Target, a DUF3800 domain-containing protein from Microbacteriaceae: MAPIEFSLHAWGDESMRTVNVVEPVYLLGAVVADPTACEEYRDQLQALPRSERKLHWRNLDRRHRNTVINTITAFDVHHVIVVGTPLDPRKQERARALCLERLTWELSELGVTQLVLEARPESLMKKDRQHIDALRGRGALPATLRVDHGLPSEEPMLWIADQALGALGESLAGDNAWFEQLAASVNVIRIDV

Starting minibinder: MNLTDNERSKYSFLLKQAISNFDKIIEYLEENDGIDGKIKKELIEMVEFMKKETEELLEEVES

Structure prediction before any mutation:
């Protein structure tokens, strides 16, 4: 008899938009799902046509964006996106730290027990780990939420976060065609950075 | 019910997760040969009732 699983997992990504927007923004978002349902989602994502070992929003034309967003909207997932504004491009790591603090709090409130962020260069991942350790040390992050890094070439759930941020980014630039399809499943949280 | 867009998306998701968890409990009970059959039936009926109540709330949240 298989054990019952009630925890939620999350997969996260970041994006920035400093051109063609009212204010520069830092975006840090995650898709939240029941991990026991995710292998089906991974299979569907891996069946989508792509030229790389991953889906990346900016590499897709409009037709492929339509297909990917339509696929994702059928999943039983939730999106949490923290929008940090106004972004100072010289202080990106500060903006990230503030967005990550809010994102991890929101995820812990949902009962998420693992967040996997898209991997970055090792020195920046070290900064992420140091920040998470500091949040735990002052009681701002519960011990029940683990934060790890993962490669999008190995974890298709990370592609969902990338696509949701891409859709929101297009909406901020005036094209709401994709984000409006996701909006009923998205919690958008705005903070000052 | 008058929810903000963020509240509706969050509560809709949590209610859907609760419904899915009730289904997991029902499946567990159905597959467990070690439970007395009368007790098993009563537990499943209780969980099905809670699932139905949650589905009704989900409809209200999403309306």
């Amino acid at each position: 008899m298989a054990p019952i699983e009630f925890s939620l997992h999350a997969w996260g990504d970041e994006s920035m938009r400093t051109v063609n927007v009212v204010e520069p923004v830092y975006l840090l978002g995650a898709v939240v799902a029941d991990p026991t349902a995710c292998e089906e989602y991974r299979d569907q994502l891996q069946a989508l046509p792509r030229s790389e070992r991953k889906l990346h929003w900016r590499n897709l034309d409009r037709r492929h964006r339509n297909t990917v967003i339509n696929t994702i909207t059928a999943f039983d997932v939730h999106h949490v996106i923290v929008v940090g504004t106004p972004l100072d491009p010289r202080k990106q790591e500060r903006a990230r730290a503030l967005c990550l603090e809010r994102l991890t709090w929101e995820l812990s409130e949902l009962g998420v027990t693992q967040l996997v962020l898209e991997a970055r260069p090792e020195s920046l991942m070290k900064k992420d780990r140091q920040h998470i350790d500091a949040l735990r040390g002052r009681g701002a992050l519960p011990a029940t939420l683990r934060v790890d890094h993962g490669l999008p070439s190995e974890e298709p759930m990370l592609w969902i976060a990338d696509q949701a941020l891409g859709a929101l980014g297009e909406s901020l630039a005036g094209d709401n065609a994709w984000f409006e399809q996701l909006a009923a499943s998205v919690n958008v949280i705005r903070i000052d950075v | 019910m008058n929810l903000t867009d963020n509240e509706r998306s969050k509560y809709s998701f949590l209610l859907k997760q609760a419904i899915s968890n009730f289904d997991k409990i029902i499946e567990y009970l159905e597959e467990n040969d070690g439970i007395d059959g009368k007790i098993k039936k009563e537990l499943i009926e209780m969980v099905e009732f809670m699932k139905k109540e949650t589905e009704e709330l989900l409809e209200e949240v999403e309306s």

Nothing here comes from an experiment; all structures and effects on binding are computed predictions.

## Candidate 1

Is p.Asn6Gln predicted to bind more strongly, more weakly or about the same?

Result: More weakly. Binder Asn6 rests against target Asn187 and hydrogen-bonds to it and to the Val188 backbone. Glutamine loses the Asn187 bond here, suggesting that the longer amide fits less well. The starting design remains the template, the best design so far, on which each candidate is built.

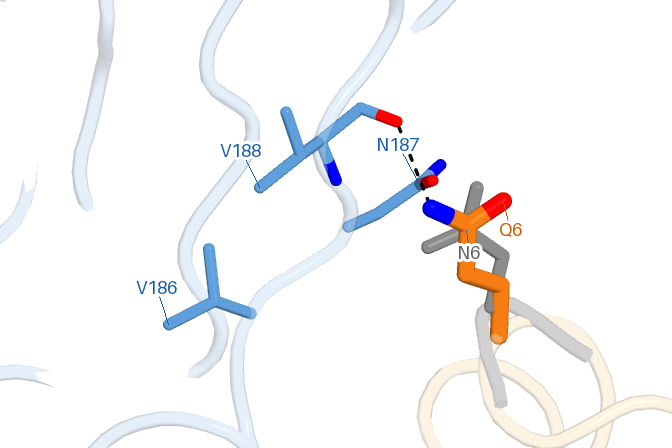
Mutation p.Asn6Gln near target Asn187 and Val188, with the old side chain gray, the new orange and target residues blue. These views use one predicted model apiece and draw its polar contacts as dashes; the description keeps to bonds found in a majority of the models.

## Candidate 2

Would p.Phe13His/p.Asn21Ile hurt the binder's grip?

Result: Yes, predicted binding is far weaker. In the template, binder Phe13 nestles among target Leu8, Val32, Val77 and His78, while binder Asn21 touches target Phe6. The candidate cannot be placed reliably. Polar histidine may suit that largely hydrophobic patch poorly, but either mutation could be responsible.

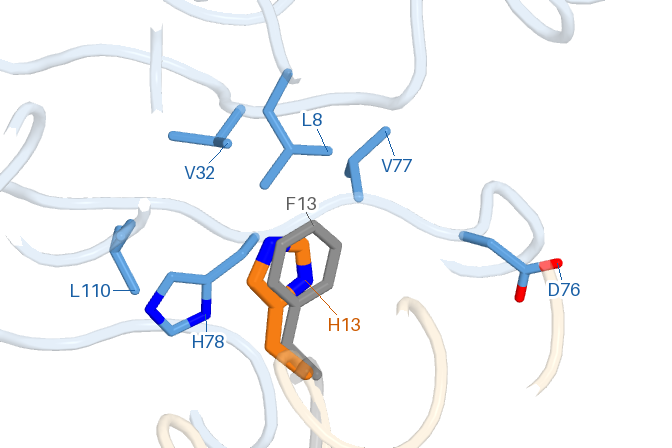
Mutation p.Phe13His, overlaid on the template's pose, near target Leu8, Val32, Val77 and His78.

## Candidate 3

What happens to affinity with p.Ser9Val/p.Phe13Val?

Result: Predicted affinity falls sharply, and no dependable binding arrangement emerges. Valine can neither reproduce binder Ser9's hydrogen bond to the target's Val186 backbone nor fill the space of binder Phe13's ring. This pair alone cannot show which matters.

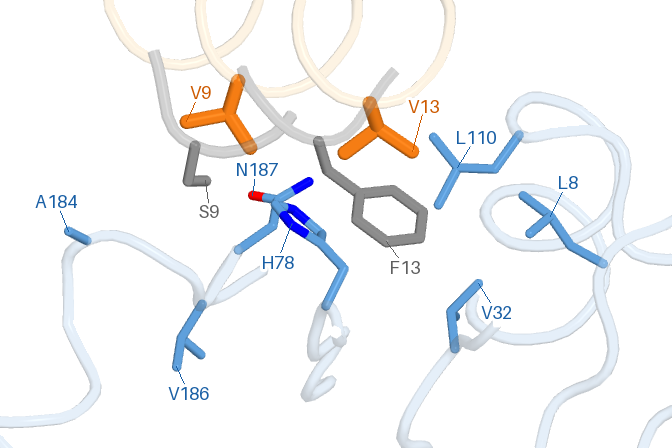
Mutations p.Ser9Val/p.Phe13Val near target Leu8, Val32, His78 and Val186.

## Candidate 4

Where does p.Lys10Glu/p.Tyr28Lys belong: stronger, weaker or unchanged?

Result: Weaker, by prediction. Binder Glu10 still touches target Leu110 and adds a hydrogen bond to Asn187. Binder Lys28 still meets target Met1 and Ile4 and bonds to the Ala2 backbone. However, binder Lys24 and Asn32 lose contact with target Phe6 and Met1, respectively. The new bonds may not repay that lost packing.

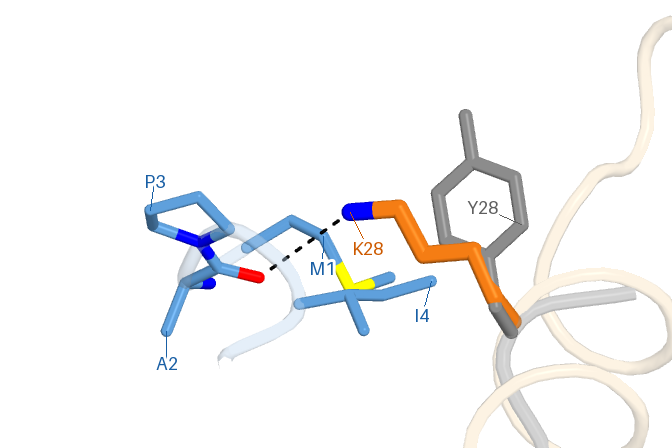
Mutation p.Tyr28Lys near target Met1, Ala2 and Ile4.

## Candidate 5

Does p.Asn6Tyr/p.Leu14Phe loosen the binder's hold?

Result: Yes, the modelled hold is much weaker, and the binder's placement becomes uncertain. Rings replace binder Asn6, which bonds to target Asn187, and binder Leu14, which leans on target Leu110. Crowding at either site is a possible cause.

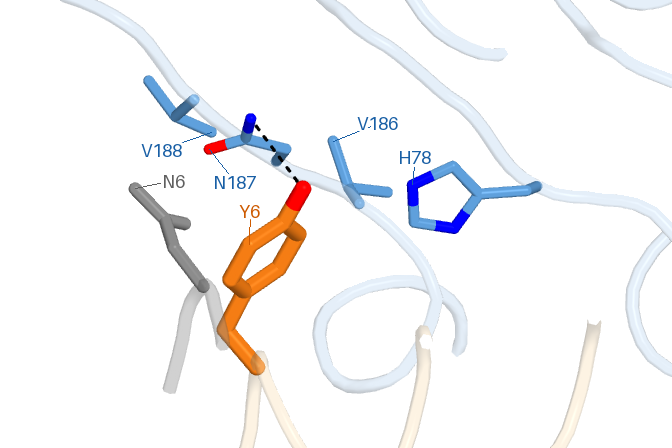
Mutation p.Asn6Tyr near target His78, Asn187 and Val188.

## Candidate 6

How does affinity respond to p.Ser20Arg?

Result: Predicted affinity rises. Binder Ser20, on the first helix, only grazes target Asp34. Arginine lies against Asp34 and forms salt bridges with it and target Asp76, while binder Gln17 gains a hydrogen bond to Asp76. A long, positive side chain appears to suit this acidic patch, outweighing binder Asn32's lost contact with target Met1. This becomes the template.

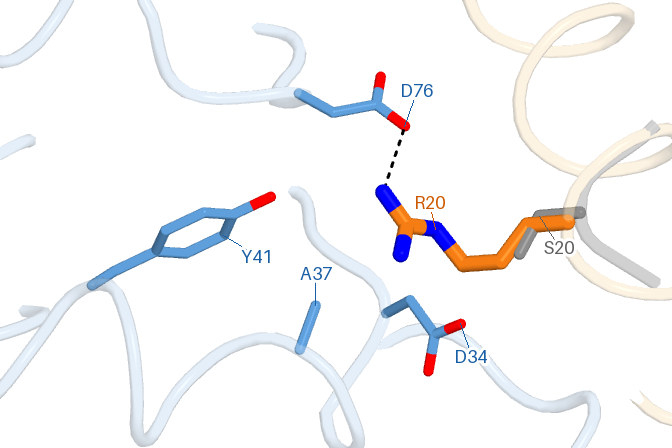
Mutation p.Ser20Arg near target Asp34 and Asp76.

## Candidate 7

Is p.Arg20Lys/p.Glu30Lys a stronger binder, a weaker one or neither?

Result: A weaker one, as modelled. Binder Lys20 keeps the salt bridges to target Asp34 and Asp76 but loses the packing against Asp34. Arginine's broad, flat tip may therefore offer more than charge. Binder position 30 makes no lasting target contact, although its charge reversal could also contribute.

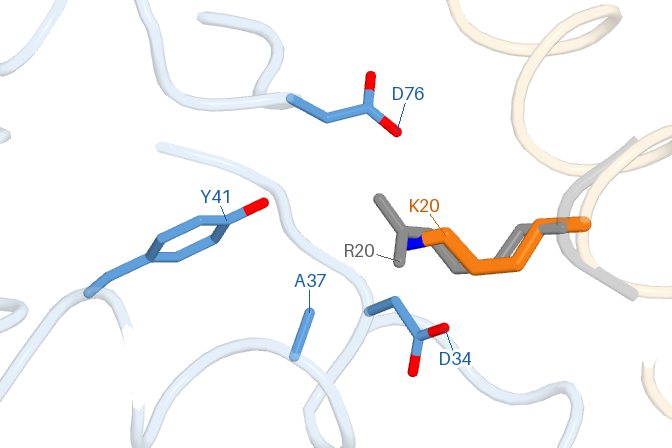
Mutation p.Arg20Lys near target Asp34 and Asp76.

## Candidate 8

Would p.Asn6Gln/p.Arg20His weaken binding?

Result: Yes, the predicted loss is large. Binder His20, probably mostly uncharged, trades arginine's salt bridges for a hydrogen bond to target Asp76. Binder Gln6 keeps its hydrogen bonds this time but loses packing against target Asn187, and binder Lys24 loses its bond to target Thr36. Both mutations may share the cost.

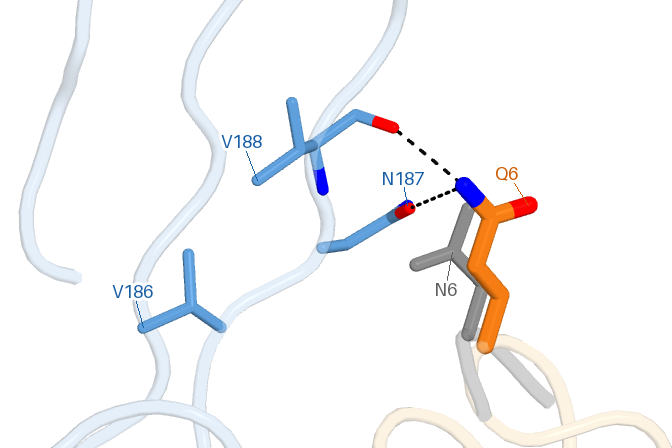
Mutation p.Asn6Gln near target Val186, Asn187 and Val188.

## Candidate 9

What does p.Phe13Tyr/p.Lys16Trp do to affinity?

Result: Computed affinity drops steeply, leaving no trustworthy structure to inspect. Tyrosine may force a hydroxyl into the hydrophobic site of binder Phe13, while tryptophan adds bulk and removes a positive charge near target Asp76. Their effects cannot be separated.

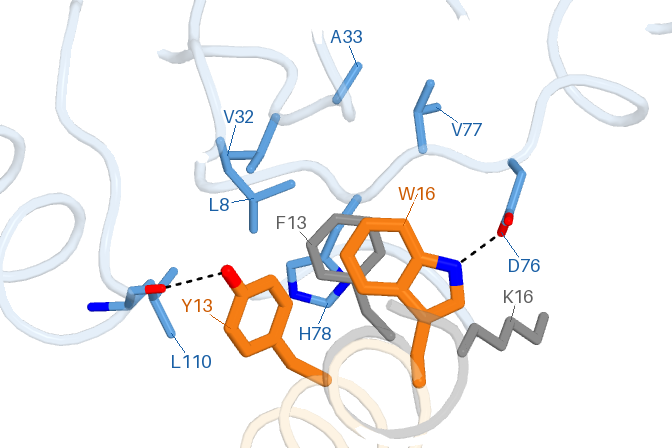
Mutations p.Phe13Tyr/p.Lys16Trp near target Leu8, Val32, Asp76 and Val77.

## Candidate 10

Stronger, weaker or unchanged: which describes p.Phe13Val alone?

Result: Weaker, in the prediction. Binder Val13 reaches target Leu8 and Val77 but no longer Val32 or His78, so it probably underfills the site. Nearby contacts shift: binder Asn6 bonds to target His78 instead of Asn187 and Val188.

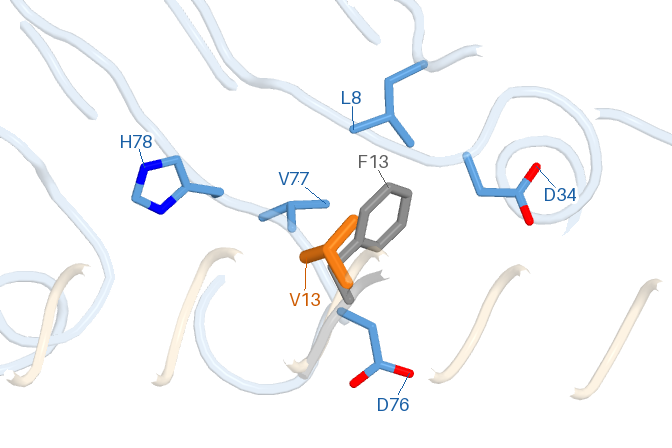
Mutation p.Phe13Val, with the template overlaid on the new pose, near target Leu8, Val77 and His78.

## Candidate 11

Would p.Lys16Arg/p.Ile39Thr cost the binder any grip?

Result: No, predicted binding improves. Binder Lys16 scarcely reaches target Asp76, whereas Arg16 forms a salt bridge with it. Binder Arg20 keeps only its bridge to target Asp34, and binder Asn32 regains target Met1. Binder position 39, on the second helix, has no persistent target contact, so Arg16 is the likelier cause, though it is not tested alone. Both mutations enter the template.

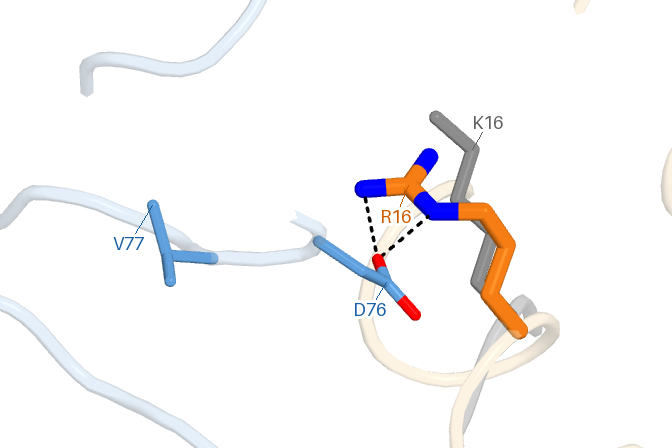
Mutation p.Lys16Arg near target Asp76 and Val77.

## Candidate 12

What happens to affinity when p.Arg20Met is introduced?

Result: Predicted affinity falls. Binder Met20 loses the salt bridge to target Asp34 and merely brushes the aspartates, while binder Lys24 loses packing against target Thr36. Length without charge seems insufficient here.

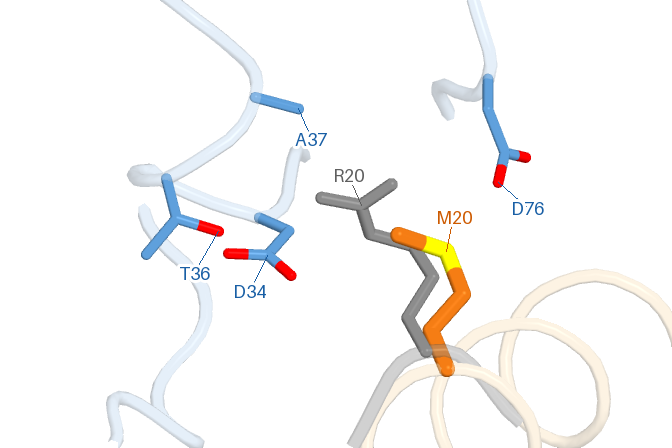
Mutation p.Arg20Met near target Asp34, Thr36 and Asp76.

## Candidate 13

Does p.Arg16Glu/p.Glu31Lys count as stronger, weaker or unchanged?

Result: Far weaker, as computed. Binder Glu16 puts a negative charge beside target Asp76, replacing a salt bridge with likely repulsion. Binder position 31 only skims target Met1 before and after, which points to position 16 without proving it responsible.

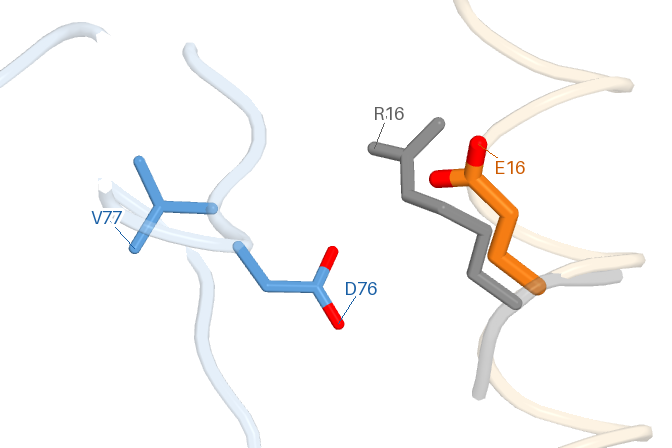
Mutation p.Arg16Glu near target Asp76 and Val77.

## Candidate 14

Does p.Ser9Val alone harm the binder's hold?

Result: No, binding is expected to stay about level. Binder Ser9 hydrogen-bonds to target His78 and the Ala184 and Val186 backbones; valine instead sits against Ala184, Ser185 and Val186. Binder Asn6 loses its hydrogen bonds, while binder Arg20 regains its bridge to target Asp76. Gains and losses seem to cancel, and the template keeps serine.

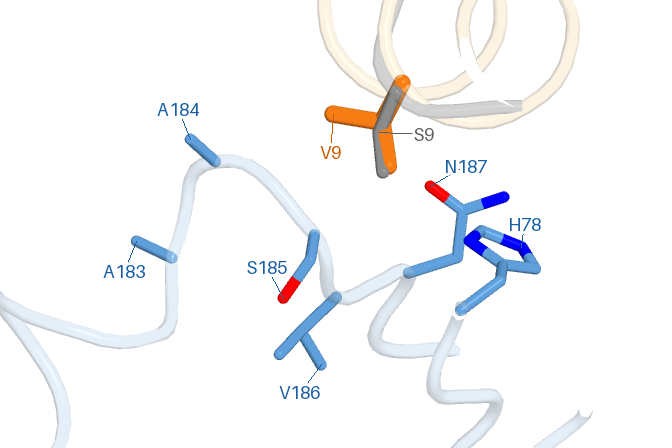
Mutation p.Ser9Val near target His78, Ala184, Ser185 and Val186.

## Candidate 15

How does affinity fare with p.Phe13Met?

Result: Modelled affinity falls. Binder Met13 touches all of phenylalanine's target partners plus Asp76, so those contacts alone do not explain it. A flexible chain may fill the site less snugly than a ring, and binder Asn6 and Ser9 also lose hydrogen bonds.

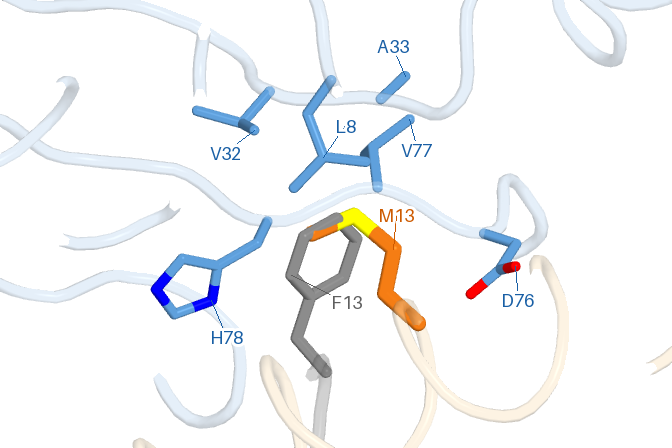
Mutation p.Phe13Met near target Leu8, Val32, Val77 and His78.

## Candidate 16

Is p.Met1Leu/p.Ser9Val stronger, weaker or much the same?

Result: Much the same, by prediction. Binder Val9 again exchanges hydrogen bonds for packing along target Ala184 to Val186, and the binder's first residue has no stable target contact in either form. Neither mutation is kept.

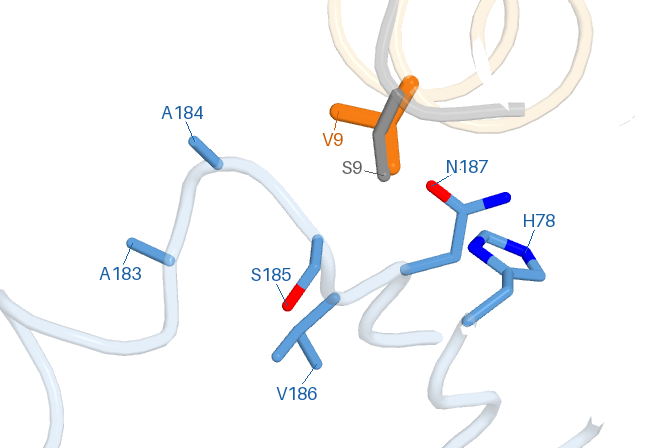
Mutation p.Ser9Val near target Ala184, Ser185 and Val186.

## What the target wants

The best design carries p.Lys16Arg/p.Ser20Arg/p.Ile39Thr and is predicted to bind far better than the start: MNLTDNERSKYSFLLRQAIRNFDKIIEYLEENDGIDGKTKKELIEMVEFMKKETEELLEEVES

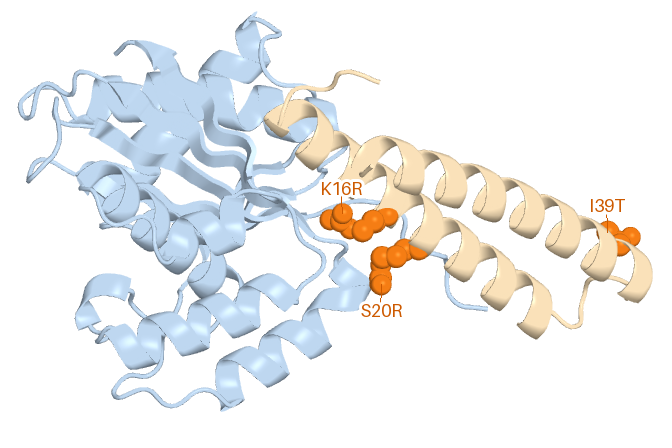
The final complex, with the target pale blue, the binder pale orange and the mutated side chains as orange spheres.

The predictions favor a binder whose first helix pairs a hydrophobic anchor with positive charges. Phenylalanine is preferred at binder position 13, against target Leu8, Val32, Val77 and His78. Arginines at binder positions 16 and 20 suit target Asp76 and Asp34.

At one end, binder position 6 favors asparagine against target Asn187, while position 9 accepts serine or valine. Binder Lys10 and Leu14 cover target Leu110, and binder Asn21, Lys24, Ile25 and Tyr28 line the target's N-terminal loop, though none of these supporting residues is mutated alone.

The predictions disfavor a smaller or more flexible residue at binder position 13 and loss of charge at 20. Paired mutations also warn, less conclusively, against an acid at 16, polar rings at 13 and aromatic bulk at 6, 14 or 16.